The target is a transferase from Actinomycetes, or possibly one domain of it. The site combines a helix carrying polar and acidic side chains with neighbouring strands and loops that offer a hydrophobic patch and exposed backbone.

Target sequence: MSTRLVIVGAGGFGREVHTWVDSSPAYREQEDIGSIVFLNDYEPEVPVRAPIIATFDGYEPGQGDLVLCAIGDPAARRVVVERLAARGARFATFVHDRTIIGANVTVGPGSILCPGSIFSSDIRLGSHVHVNLNCVVGHDVTIGDFATISPACNLLGAATVENSAFLGTAVTILPGKQVGAGAVVGAGSLVLKNVATGSTVFGNPARPIGERR

The binder is a nanobody, which starts as: EVQLVESGGGLVQPGGSLRLSCAASGFTISSYYMSWVRQAPGKGLEWIGRIQYNGLLEYNPSLESLVTISRDNSKNTLYLQMNSLRAEDTATYYCARNLGSYLDVERNYGKAVWGQGTTVTVSS

The two are predicted to dock like this:
Amino acid sequence: MSTRLVIVGAGGFGREVHTWVDSSPAYREQEDIGSIVFLNDYEPEVPVRAPIIATFDGYEPGQGDLVLCAIGDPAARRVVVERLAARGARFATFVHDRTIIGANVTVGPGSILCPGSIFSSDIRLGSHVHVNLNCVVGHDVTIGDFATISPACNLLGAATVENSAFLGTAVTILPGKQVGAGAVVGAGSLVLKNVATGSTVFGNPARPIGERR
Amino acid sequence: EVQLVESGGGLVQPGGSLRLSCAASGFTISSYYMSWVRQAPGKGLEWIGRIQYNGLLEYNPSLESLVTISRDNSKNTLYLQMNSLRAEDTATYYCARNLGSYLDVERNYGKAVWGQGTTVTVSS
């Protein structure tokens, strides 16, 4: 039986995930994708190009269903994923056909690796990770569960992004630096020093927002 | 003709390590998703993990700390390294080509190309 791919969230990123799956014929063949549908709790302002079959709470996972959660916010994604998993939902792992993967790169279920990104070697990605467009992921990088990496980020060698961290677009993390669990790094920031768990930082160099005047 | 032949099984002590091989012929392993699956006596199939054609690795979360999948494309061979083996790891180990999602092993086994298996026994 072919797979029905279920995209959670019919917003902008949901529409992107849909088109990335459509433009990944090798992925679709190997995962035996027969159809694509959406879950959404609201009528989206911009229509999706596949059926919305249920709300998040109304969805009953089918035997041939695999889920991708296209909710960008790490905390919101975790809540929805955990509720769906408790109902027996099973999760796909998506990598675009044009994403470049080096040696010894691992990924957990539910993660979404968007086109233009390059993963060098000896990299560990957790579950339900989003690595958006045009990211560079250096050797020995670790990215924890539910982290969101926005477009154009540079994670240099041995950097660590812990669980549920959020990196805004065009963030650079210097070699060996850590972004703590649940931390938020604002767009365009240069991470020169480790970022504490749960903190919000911004700038070049990135500084905690609560410590700025 | 497409063939997968597993080897390297045998008796191993608890806490020991073992590397299984899967020699492929009739196709190029780097063009396909390649998987490892095991079946303990009297149990269903348990998906261990896979390597995608592009090299991306995926593991069963409950086994990730115990196993490593690799391949040598020049030898057309898939490997499974197992460490810190326990009695519950006693099983027949199979490699497979084009086994679908890890959640659908039993529903998809007829679509995949399978090896004959190699038996691992973990016993003191």

Numbering runs sequentially along each chain and follows no antibody scheme. All structures and changes in binding here are computed predictions, and none has been measured.

The first variant changes leucine 56 to tryptophan in CDR2 and serine 101 to tyrosine in CDR3. Leu56 nestles among the target's Val95, Ile101, Val105, Val107 and Leu113, while Ser101 rests on target Leu66. This variant is predicted to bind far worse than the starting design. It has no reliable docked position, so I can only infer that a larger ring fails to fit at one or both sites.

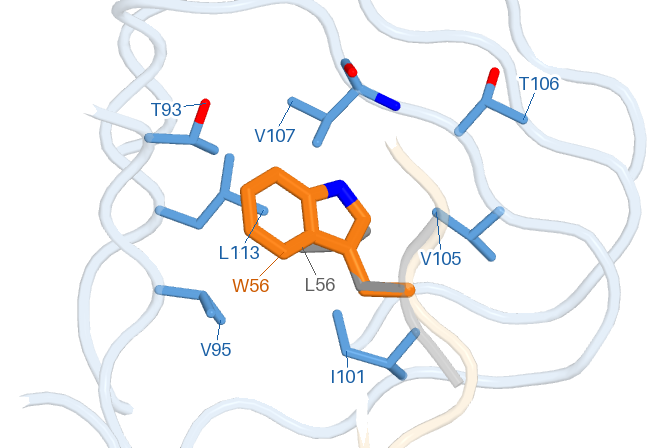
Leucine 56 (gray) to tryptophan (orange) is overlaid on the earlier pose, with target residues including Val95, Ile101 and Val107 in blue. Here and below, any dashes link polar atoms that lie close in one sampled model; the text follows the consensus of the predictions, so the two can differ.

Back on the starting design, leucine 103 to glycine removes a CDR3 side chain that lies against target Arg90. In the model, this seems to favor complex formation, and the variant becomes the running best. Gly103 only grazes Arg90 and binder Ser101 leaves target Leu66, but binder Arg107 gains a hydrogen bond to target Thr3. Glycine may let the loop settle more comfortably.

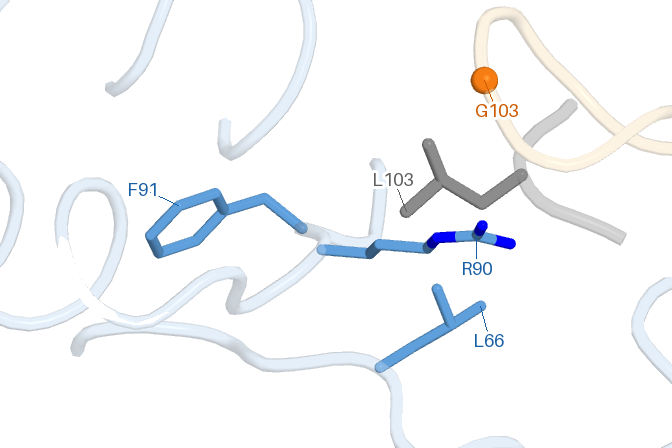
Leucine 103 to glycine is shown with target Leu66, Arg90 and Phe91.

Next come tyrosine 32 to threonine in CDR1, leucine 57 to isoleucine in CDR2 and lysine 111 to tyrosine in CDR3. On the target, Tyr32 brushes Gln30, Lys111 forms a salt bridge with Asp32, and Leu57 touches Asn104 and Thr106 while pairing its backbone with Val105 and Val107. The predicted effect on binding is strongly detrimental. No dependable pose emerges. Losing the charge or branching the side chain beside the paired backbone could each contribute.

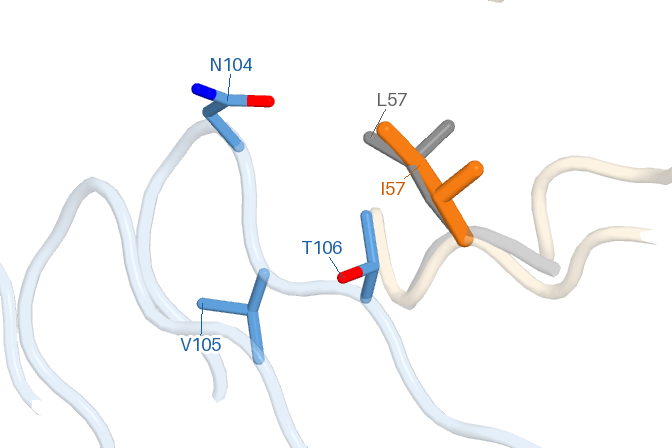
Leucine 57 to isoleucine appears beside target Asn104, Val105 and Thr106.

Tyrosine 32 to histidine and lysine 111 to histidine revisit the light contact with target Gln30 and the salt bridge to target Asp32. This variant is expected to bind worse than the running best. His32 still brushes Gln30, whereas His111 loses the bridge and merely grazes target Met1. The missing charge pair is the likelier cause, though it is not tested alone.

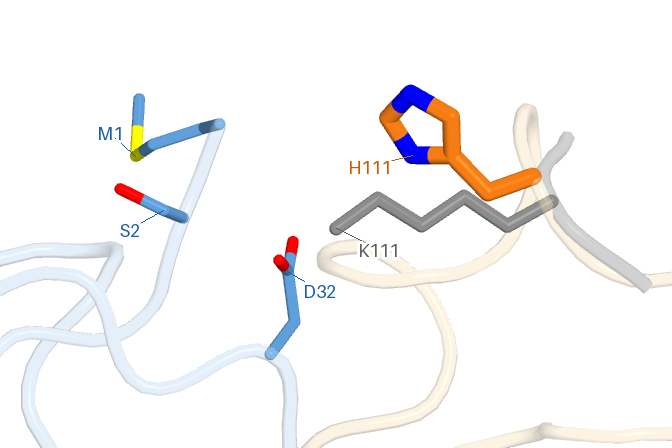
Lysine 111 to histidine is drawn with target Met1, Ser2 and Asp32.

Another variant combines leucine 56 to tyrosine, glycine 103 to alanine and aspartate 104 to serine. Leu56 occupies the hydrophobic patch, while in CDR3 Gly103 skims target Arg90 and Asp104 forms a salt bridge with it. Relative to the running best, the combination is predicted to disfavor complex formation heavily. The binder cannot be placed with confidence. A bulky, polar-tipped ring in the patch is one suspect, and removal of the acid is another.

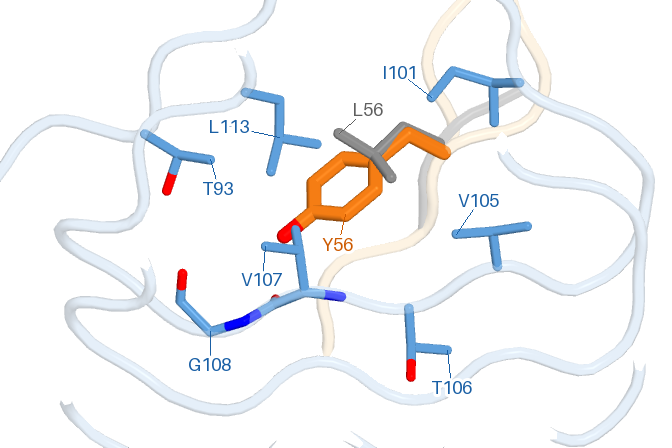
Leucine 56 to tyrosine is overlaid on the earlier pose, near target Ile101, Val105, Val107 and Leu113.

Leucine 56 to tryptophan now comes alone, at the same hydrophobic patch. Its computed effect on binding is severely detrimental. Again there is no trustworthy pose, so this edit is enough to disrupt the modelled interface. Together with the tyrosine variant, it suggests a space that accommodates leucine but is too tight for a large aromatic ring.

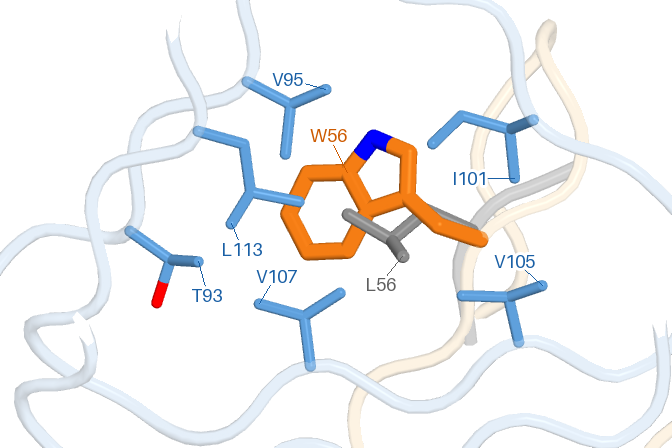
Leucine 56 to tryptophan is shown among target Val95, Ile101, Val105, Val107 and Leu113.

Tyrosine 59 to isoleucine, in CDR2, is paired with aspartate 104 to threonine. Tyr59 leans on target Thr106, and Asp104 pairs with target Arg90. The variant is predicted to bind worse. Ile59 scarcely reaches target Thr106 and Val107, and Thr104 trades the salt bridge for contact with target Leu66. That new packing apparently cannot repay what is lost.

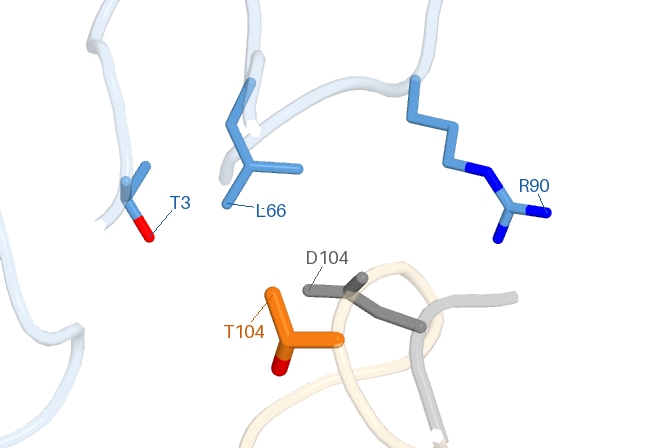
Aspartate 104 to threonine appears with target Thr3, Leu66 and Arg90.

Leucine 57 to phenylalanine alters the side chain lying over target Asn104 and Thr106, where the backbones pair. In the model, it seems to disfavor complex formation relative to the running best. The backbone hydrogen bonds survive and Phe57 adds packing on target Val105. Other contacts appear elsewhere, although binder Tyr33 comes off target Glu31. These changes do not clearly explain the result.

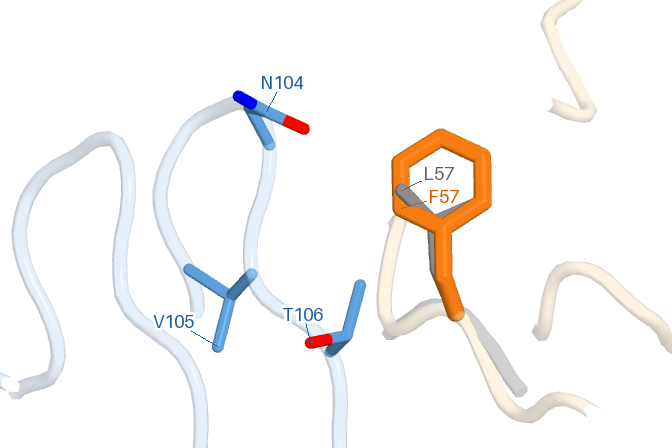
Leucine 57 to phenylalanine is drawn against target Asn104, Val105 and Thr106.

Arginine 50 to lysine changes the CDR2 residue that forms a salt bridge with target Glu31. The predicted effect on binding is detrimental. Lys50 still makes the bridge, so charge alone does not account for it. Arginine's longer reach and broad guanidinium group may meet the carboxylate with better geometry.

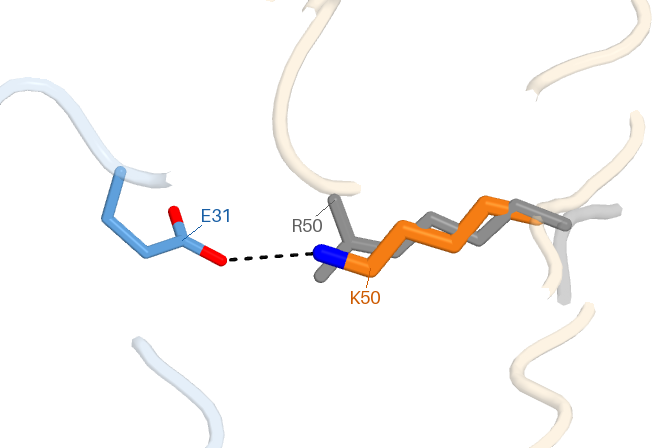
Arginine 50 to lysine is shown with target Glu31.

Tyrosine 102 to glycine, asparagine 108 to serine and tyrosine 109 to arginine all replace CDR3 residues without a persistent target contact. This variant is predicted to bind about as well, and the running best stands. The new residues make no lasting contact either. Binder Arg107 gains a hydrogen bond to the backbone of target Met1, while binder Tyr33 loses contacts at target Gln30 and Glu31, and perhaps these shifts cancel.

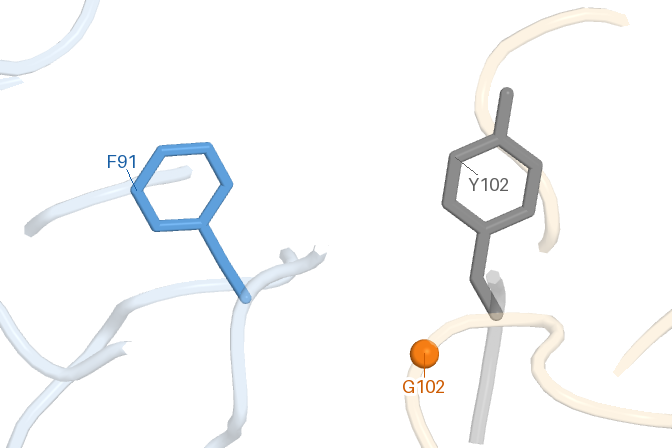
Tyrosine 102 to glycine is shown near target Phe91, with the old binder overlaid on the new pose.

In CDR1, serine 31 to lysine and tyrosine 33 to asparagine come with glutamine 52 to histidine in CDR2. On the target, Ser31 grazes Gln30 and Gln52 grazes Val95, while Tyr33 lies across Gln30 and Glu31 with a backbone hydrogen bond to Gln30. The edits are predicted to favor complex formation, and all join Gly103 in the running best. Asn33 keeps the Gln30 contacts and hydrogen bonds to Glu31, Lys31 adds a backbone hydrogen bond to Gln30, and binder Tyr32 settles against that glutamine. His52 remains peripheral. A better polar match to the helix is plausible, but no single edit can take the credit.

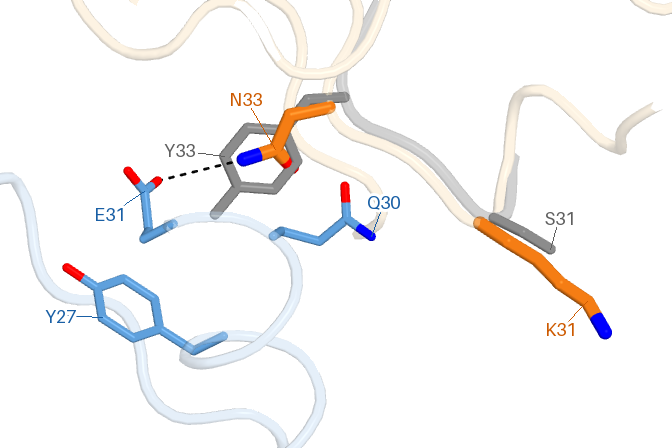
Tyrosine 33 to asparagine and serine 31 to lysine appear with target Tyr27, Gln30 and Glu31.

Asparagine 108 to threonine and tyrosine 109 to arginine return to CDR3 positions that have no regular partner on the target. The computed effect on binding is favorable, and both edits are carried forward. Neither new residue engages the target steadily, but binder Tyr102 now hydrogen bonds to the backbone of target Val107 and rests on Gly108, while binder Glu58 loses some packing. I suspect an indirect effect through loop shape. The earlier variant with Arg109 lacked Tyr102 and had serine at 108, either of which might explain its neutral result.

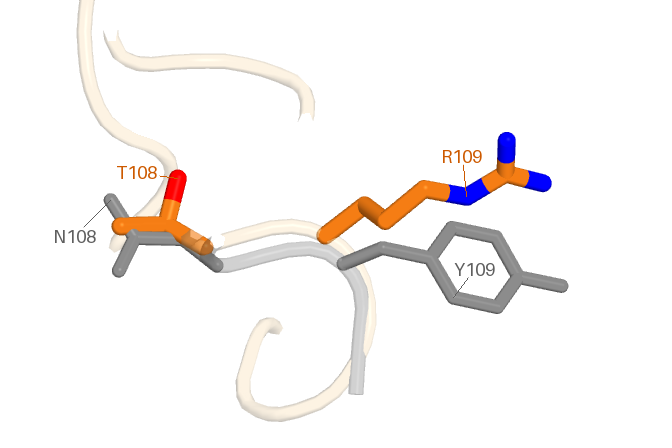
Asparagine 108 to threonine and tyrosine 109 to arginine are shown with no target residue near enough to draw.

Lysine 31 to tyrosine and arginine 50 to glutamate involve, respectively, the backbone hydrogen bond to target Gln30 and the salt bridge to target Glu31. The variant is expected to bind far worse. Tyr31 preserves its bond, but Glu50 puts a negative charge beside Glu31, and binder Tyr53 and Tyr102 lose hydrogen bonds to the target backbone. Repulsion is the most natural explanation, although the edits are not separated.

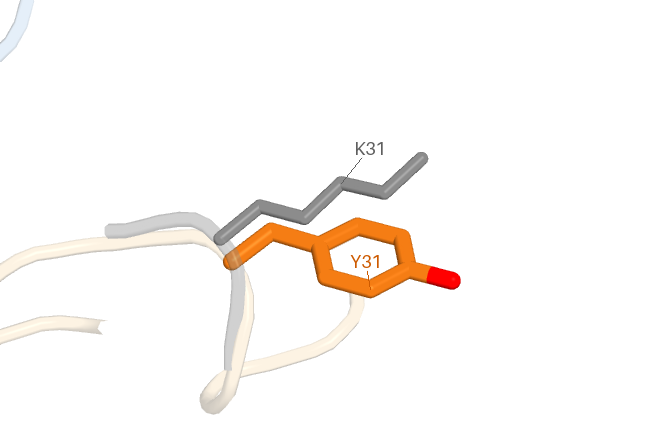
Lysine 31 to tyrosine is shown with no target residue within drawing range.

Asparagine 33 to tyrosine and histidine 52 to glutamine restore starting residues, alongside tyrosine 102 to glycine. On the target, Asn33 bonds to Gln30 and Glu31, His52 skims Glu31 and Val95, and Tyr102 engages Val107, Gly108 and Pro109. Relative to the running best, the modelled complex seems strongly disfavored. Tyr33 packs against Glu31 without the hydrogen bond, Gln52 only brushes Val95, and Gly102 has no stable contact. Weakening two parts of the interface at once probably accounts for the size of the loss.

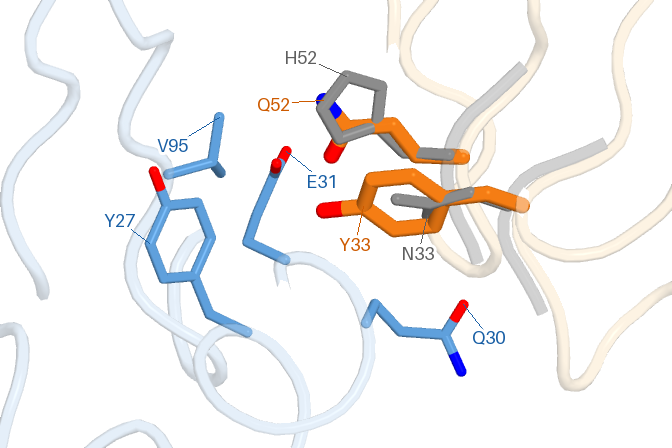
Asparagine 33 to tyrosine and histidine 52 to glutamine are drawn with target Tyr27, Gln30, Glu31 and Val95.

Leucine 57 to threonine and glutamate 58 to phenylalanine change neighbours in CDR2. Leu57 covers target Asn104 and Thr106, and Glu58 hydrogen bonds to target Thr93. The predicted effect on binding is highly detrimental. Thr57 keeps the backbone pairing and adds a hydrogen bond to target Val105 but gives up leucine's packing, while Phe58 swaps its bond for packing on target Thr93 and Val107. Binder Leu56 also loses target Leu113, and CDR1 packs less against target Gln30, hinting that the nanobody sits less snugly.

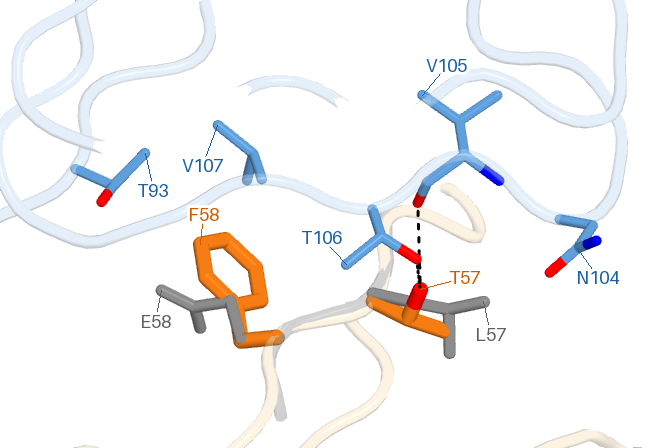
Leucine 57 to threonine and glutamate 58 to phenylalanine appear with target Thr93 and Asn104 through Val107.

The best design overall carries serine 31 to lysine, tyrosine 33 to asparagine, glutamine 52 to histidine, leucine 103 to glycine, asparagine 108 to threonine and tyrosine 109 to arginine. It is predicted to bind far better than the start.

Its sequence is: EVQLVESGGGLVQPGGSLRLSCAASGFTISKYNMSWVRQAPGKGLEWIGRIHYNGLLEYNPSLESLVTISRDNSKNTLYLQMNSLRAEDTATYYCARNLGSYGDVERTRGKAVWGQGTTVTVSS

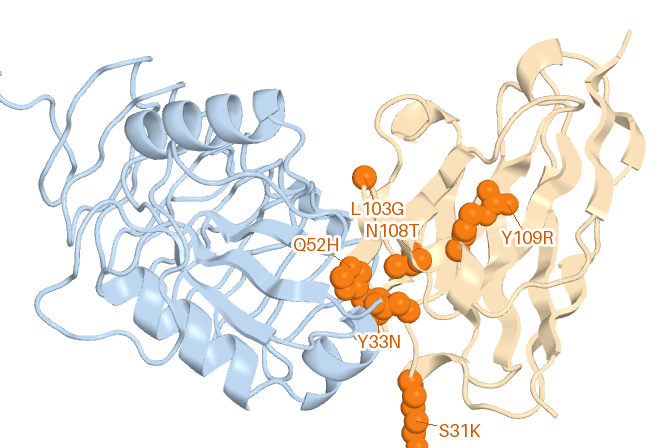
The whole final complex shows the target in pale blue and the binder in pale orange, with side chains that differ from the start as orange spheres.

For this target, the predictions favor a CDR2 with leucine at 56 in the hydrophobic patch, leucine at 57 where the backbones pair, and arginine at 50 facing target Glu31. Evidence from combined edits also supports keeping the binder's Glu58, Tyr59 and Asp104, a small polar residue such as Asn33 against the helix, and Lys111 opposite target Asp32. In CDR3, they favor glycine at 103 and a loop that brings Tyr102 to the target backbone, apparently helped by Thr108 and Arg109 together. They argue against large aromatics at 56, phenylalanine at 57, and lysine or, most likely, an acid at 50, and they caution against treating added contacts as proof of a better fit.